The target was the type II secretion system pilot lipoprotein GspS-beta from Salinivibrio.

Target sequence: MRLVKVLLMTGLGLILSACSSTQHDQAAEAATQRADMIAQLLPMDIEGYSLVRARAQDVIIELTLLEKNAKKAPGQLFSGLERRYCEDNDIRNMLDSGISYTILVRDTRGRQVLKNAIDATGCAS

Starting minibinder sequence: DEEEEEEAEAVISSLAAEFRRKLRSIKSSDDDDDDAFVELLFYIQRILNKLNPETFQEFLELLYDDN

Predicted structure:
Amino acid sequence: MRLVKVLLMTGLGLILSACSSTQHDQAAEAATQRADMIAQLLPMDIEGYSLVRARAQDVIIELTLLEKNAKKAPGQLFSGLERRYCEDNDIRNMLDSGISYTILVRDTRGRQVLKNAIDATGCAS
Amino acid sequence: DEEEEEEAEAVISSLAAEFRRKLRSIKSSDDDDDDAFVELLFYIQRILNKLNPETFQEFLELLYDDN
Repeated sequence: MRLVKVLLMTGLGLILSACSSTQHDQAAEAATQRADMIAQLLPMDIEGYSLVRARAQDVIIELTLLEKNAKKAPGQLFSGLERRYCEDNDIRNMLDSGISYTILVRDTRGRQVLKNAIDATGCAS
Repeated sequence: DEEEEEEAEAVISSLAAEFRRKLRSIKSSDDDDDDAFVELLFYIQRILNKLNPETFQEFLELLYDDN
């Protein structure tokens, strides 16, 4: 009887833990895979910005941009990107699954000029 | 299966060609810099949604093999 009670308690705990852990682990794996694929396309230079790094940390994909000779302010760039990411069904599904993007913009001296997140909470606003 | 492999290769080749055309289109539209960079980052995400690590490597090989 002791082994049966232990198995039931262990099984119930495993089910609950596995469900929560599985969703998070799937999101983290997807974020890592996506960041690794993006990183293999870098660097990409467009209109005075350069995307120079993509790296996942847990469920967060951090994209690092250098502001070189850009005409548009980083805040305008971020707002446009957030809108497009929130509007796209496939990207929105990634955000709803728990993945987020952090847009980090630095100037040529390495100073941080913007660091903002695109996530499901922001899209719902 | 040779037919399945040929179909997959054709899809990846089509994605690589589409990516190159999009990059040329974005770079030639240099007066609209806000939209160009946003479009590039958005378009990359859409391409990557159709690929996995293995097919992505094939995509890269085709992308860089173009003269």

All structures and binding outcomes described here were predicted computationally, and none was measured.

## Mutant F56M

The change F56M, in binder helix 3, was predicted to be tolerated, with no clear benefit, and was not kept. Methionine lay against target Met37, Gln40 and Leu41 just as phenylalanine had, although binder Gln57 lost its hydrogen bond to target Gln40. This patch apparently accepted a large nonpolar side chain with or without a ring.

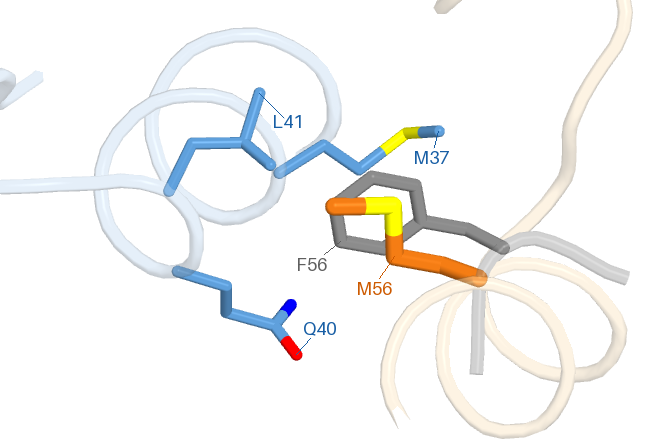
F56M beside target Met37, Gln40 and Leu41, with the old side chain gray, the new one orange and target residues blue. Throughout, dashed lines are the polar contacts of just the one model drawn; the text follows the consensus of the predictions, so the two can differ.

## Mutant D33M/F42L

Together, D33M and F42L in helix 2 were predicted to be neutral, so the parent stayed. Met33 rested against target Glu47, replacing an aspartate that had put like charges close together. Leu42 kept phenylalanine's contacts with target Arg84 and Asp88 but exchanged Ile91 for Tyr85. The two effects may have been small or may have cancelled.

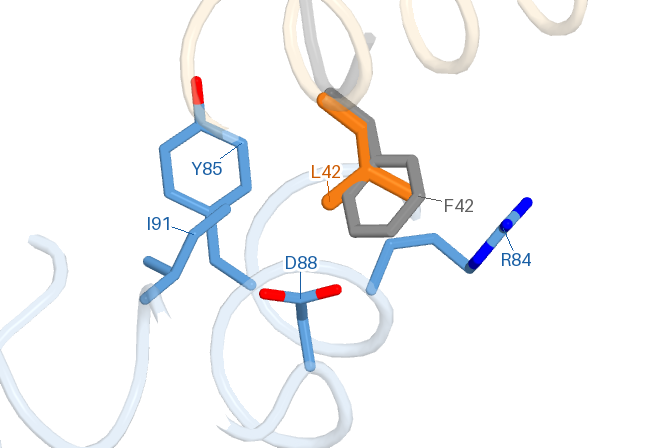
F42L with target Arg84, Tyr85, Asp88 and Ile91.

## Mutant L41A/L60Y

Combining L41A with L60Y was predicted to be severely damaging, and both were discarded. In the parent, binder Leu41 had touched target Leu81, and binder Leu60 target Gln40; the mutant could not be placed reliably. Alanine may have left a hydrophobic cavity, or tyrosine may have crowded helix 3, but neither change was tested alone.

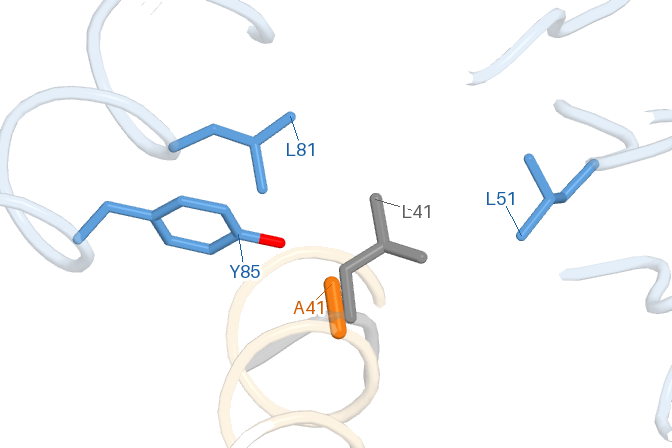
L41A with target Leu51, Leu81 and Tyr85.

## Mutant L48W

On its own, L48W in helix 2 was predicted to be highly damaging and was rejected. Leucine had nestled among target Arg34, Met37 and Ile38, whereas tryptophan yielded no dependable binding arrangement. The indole was probably too bulky for the space against this target helix.

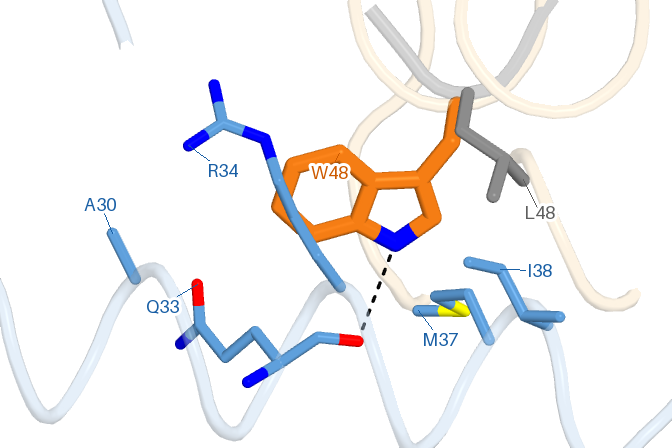
L48W with target Gln33, Arg34, Met37 and Ile38.

## Mutant F37I/Q45E

The helix 2 pair F37I and Q45E was predicted to be strongly advantageous, and this mutant became the parent. Ile37 occupied the same hydrophobic patch as phenylalanine, formed by target Ile46, Tyr49, Leu65 and Leu77. Gln45 had hydrogen-bonded to target Arg34 and Tyr101 while lying against Tyr85, Ile91 and Tyr101. Glutamate preserved that packing and the Tyr101 bond, formed a salt bridge and a backbone hydrogen bond with Arg34, and added a hydrogen bond to Tyr85. A carboxylate plausibly suited a site offering a positive charge and tyrosine hydroxyls, although this mutant could not apportion the gain.

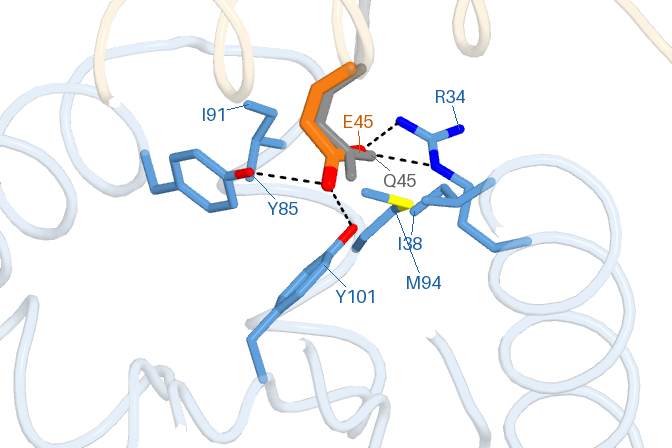
Q45E with target Arg34, Tyr85, Ile91 and Tyr101.

## Mutant I44K/F56T

Introducing I44K and F56T was predicted to be very damaging, and neither was retained. Binder Ile44 and Phe56 had converged from helices 2 and 3 on target Leu41, with the ring also covering target Met37 and Gln40. No trustworthy complex emerged for the mutant, perhaps because a charged residue and a short polar one covered this largely nonpolar surface poorly.

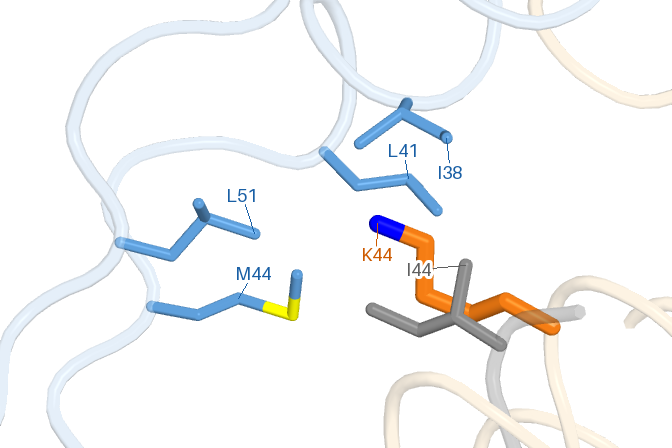
I44K with target Ile38, Leu41, Met44 and Leu51.

## Mutant N49L/F56L

The prediction for N49L with F56L was damaging, leaving the parent in place. Leu49 touched target Arg34, Asp90 and Ile91 but could not reproduce asparagine's hydrogen bond to Arg34. Leu56 still met target Met37 and Gln40 but fell short of Leu41, which both phenylalanine and methionine had reached. Either loss could have outweighed the contacts gained elsewhere.

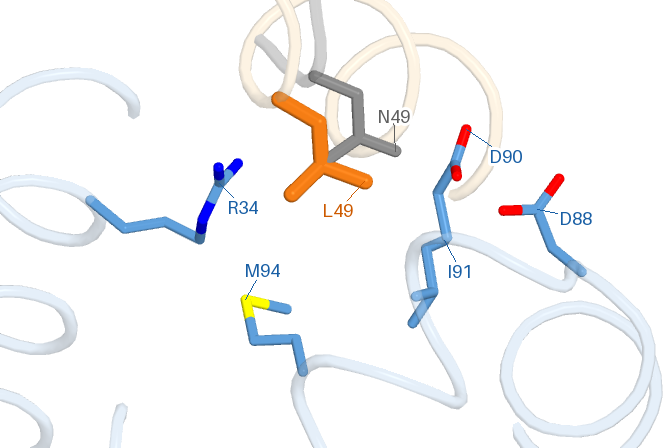
N49L with target Arg34, Asp90 and Ile91.

## Mutant F42I

F42I was predicted to be advantageous and was carried forward. Phenylalanine had lain against target Arg84, Asp88 and Ile91, whereas isoleucine settled on Arg84 and Tyr85. One helical turn away, binder Arg46 regained a salt bridge with target Asp88, though it also approached the like-charged Arg84. Since leucine had reached Tyr85 without benefit, the gain may have reflected isoleucine's particular shape or the different background, which now included Glu45.

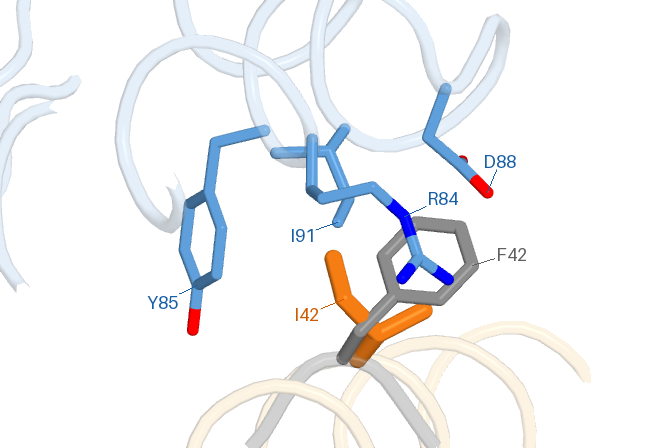
F42I with target Arg84, Tyr85, Asp88 and Ile91.

## Mutant I37Y

Predicted to be severely damaging, I37Y was not adopted. Tyrosine kept isoleucine's contacts with target Ile46, Tyr49 and Leu65, reached Leu77, and hydrogen-bonded to the target backbone at Met44 and Leu51. However, binder Phe19 and Leu23 lost contact with target Met44, as did binder Lys27 with target Ile46. The longer side chain may have made its new bonds at the cost of dislodging helix 1.

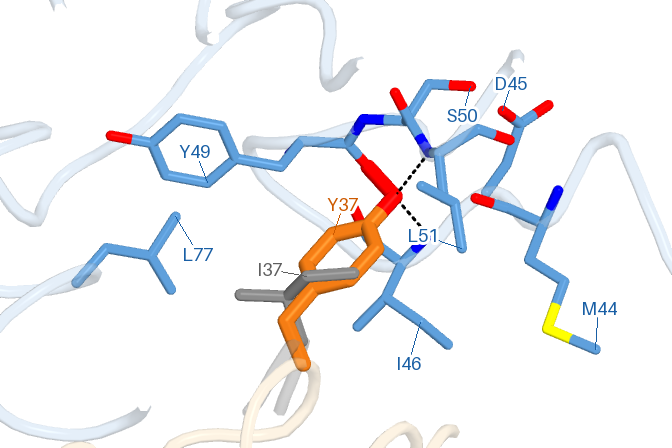
I37Y with target Met44, Ile46, Tyr49, Leu51 and Leu77.

## Mutant L40Y/L60T

L40Y and L60T were jointly predicted to be damaging and were dropped. Tyr40 met target Met44 and Ile46 as leucine had, but binder Phe19, Ile26 and Lys27 lost their hold on those residues. Thr60 gave up leucine's contact with target Gln40 and only grazed target Leu41. Crowding of helix 1, thinner packing by helix 3, or both could have been responsible.

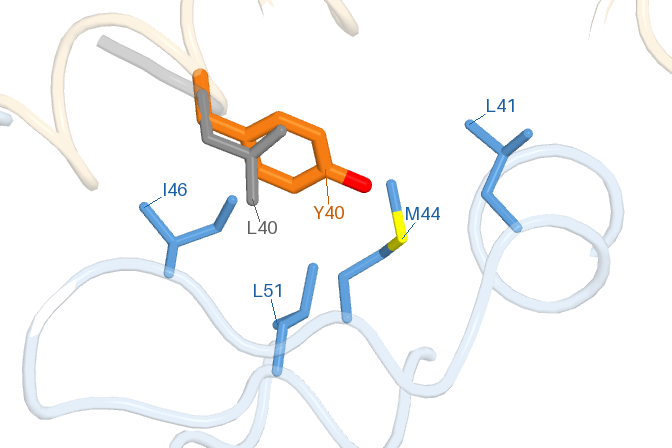
L40Y with target Leu41, Met44, Ile46 and Leu51.

## Mutant D30E

In a binder loop, D30E was predicted to be tolerated, and the parent was unchanged. Aspartate had sat near the like-charged target Glu47, while glutamate made no persistent target contact. Any repulsion relieved here was apparently minor.

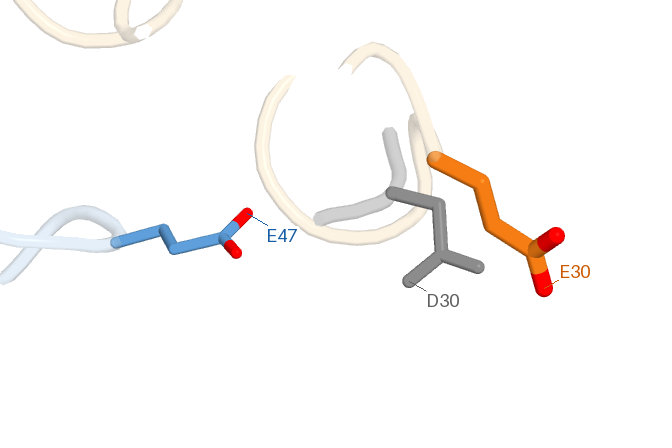
D30E with target Glu47.

## Mutant F19H/E45Q

Pairing F19H with the reversion E45Q was predicted to be damaging, so neither was kept. In helix 1, His19 scarcely reached target Met44, which phenylalanine had covered. Gln45 still hydrogen-bonded to target Arg34, Tyr85 and Tyr101 but lacked the salt bridge. This was consistent with a preference for negative charge at binder position 45, although weaker helix 1 packing could also have explained it.

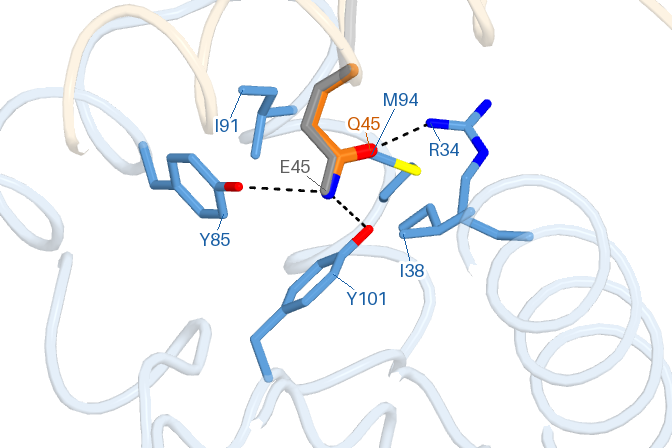
E45Q with target Arg34, Tyr85, Ile91 and Tyr101.

## Mutant I37V/E45D

Shortening two side chains through I37V and E45D was predicted to be damaging, and the parent stood. Val37 stayed on target Ile46 and Tyr49 but traded Leu65 for Leu77. Asp45 retained the salt bridge to target Arg34 and the hydrogen bonds to Tyr85 and Tyr101, yet no longer packed against either tyrosine. With charge preserved, the likely cost was reduced nonpolar reach at one or both positions.

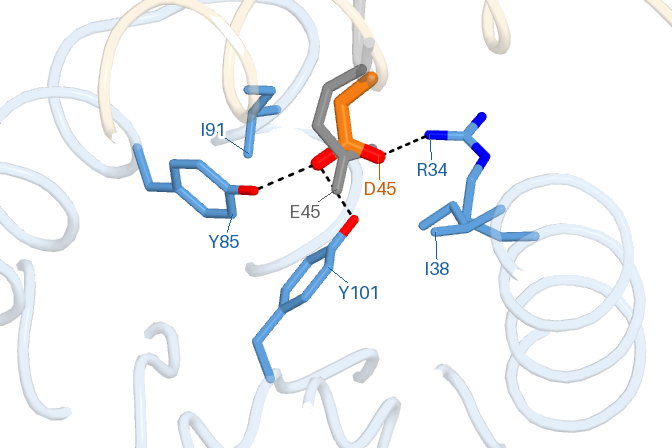
E45D with target Arg34, Tyr85, Ile91 and Tyr101.

## Mutant D34E

Near the start of helix 2, D34E was predicted to be advantageous and entered the parent. Aspartate had touched target Ala70 and Lys72 and hydrogen-bonded to the loop backbone at Lys71 and Lys72. Glutamate instead hydrogen-bonded to target Tyr49 and lay along Tyr49, Lys72 and Leu77, while binder Asp33 gained contacts with target Glu47, Gly48 and Tyr49. The extra methylene probably let it reach the tyrosine while covering the edge of the hydrophobic patch.

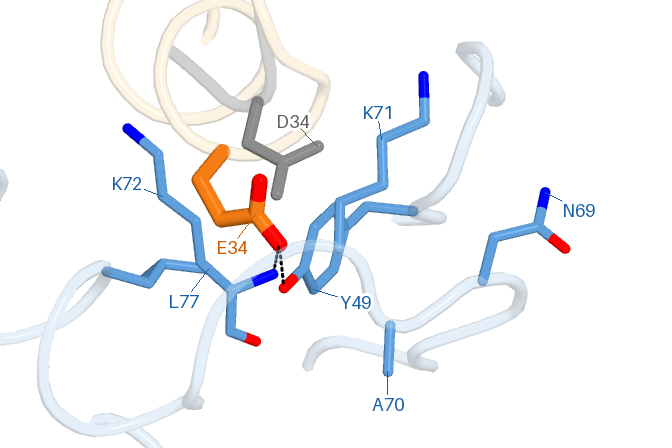
D34E with target Tyr49, Ala70, Lys71, Lys72 and Leu77.

## Mutant L62E

The helix 3 change L62E was predicted to be tolerated but brought no advantage and was left out. Neither leucine nor glutamate engaged the target consistently, which probably explained why the added charge mattered little.

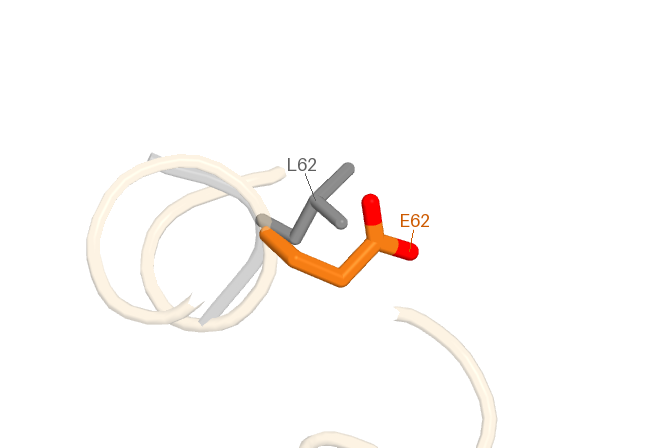
L62E, with no target residue near enough to be drawn.

## Mutant V38M/L48F

V38M combined with L48F was predicted to be highly damaging and was set aside. Met38 kept valine's contacts with target Gly80, Leu81 and Arg84. Phe48 kept leucine's contacts, reached target Leu41 and added a backbone hydrogen bond with target Arg34, while binder Glu34 lost its bond to target Tyr49. These contacts did not readily explain so large a penalty. Excess bulk was plausible given L48W, but methionine could also have contributed.

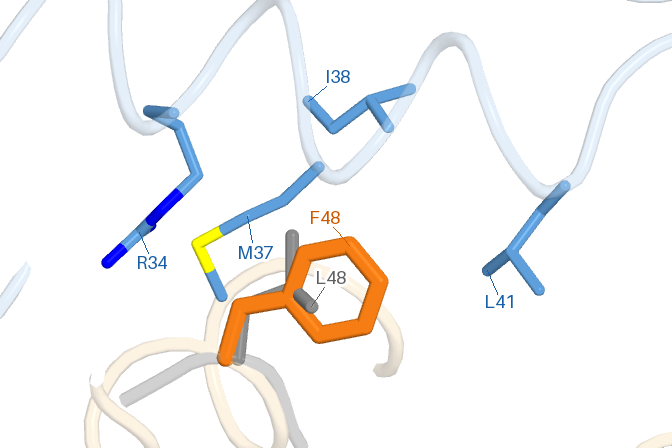
L48F with target Arg34, Met37, Ile38 and Leu41.

## The final design

The best design carried D34E, F37I, F42I and Q45E. Together they were predicted to be strongly advantageous over the start, and the interface was modelled with confidence.

Final sequence: DEEEEEEAEAVISSLAAEFRRKLRSIKSSDDDDEDAIVELLIYIERILNKLNPETFQEFLELLYDDN

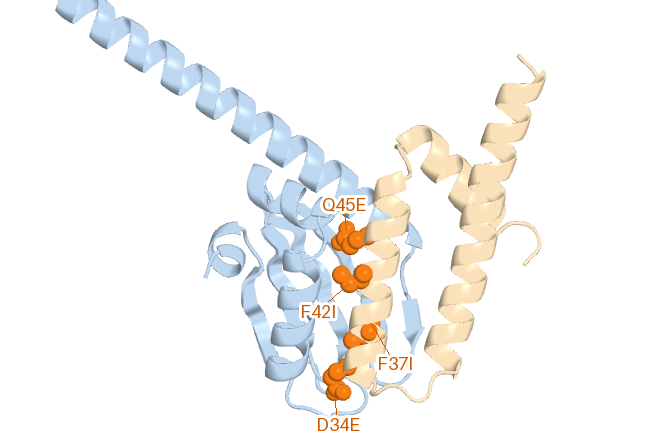
The final complex, with the target pale blue, the binder pale orange and side chains differing from the start as orange spheres.

The predictions favored an interface carried by binder helix 2, with isoleucines at 37 and 42 amid the aliphatic Val38, Leu40, Leu41 and Leu48. They also favored glutamates long enough to combine packing with polar bonds: Glu34 at target Tyr49, and Glu45 at target Arg34, Tyr85 and Tyr101, although Glu45 was never tested in isolation. Binder Asn49 added a hydrogen bond to target Arg34. On the flanking binder helices, Phe19 and Leu60 supplied nonpolar cover, as did either phenylalanine or methionine at 56.

The clearest things to avoid were tyrosine at binder position 37 and tryptophan at 48. Paired changes argued, less directly, against enlarging 38 or 40, shortening 37, 41 or 45, removing the hydrogen bond at 49, or placing polar side chains at 19, 44, 56 or 60.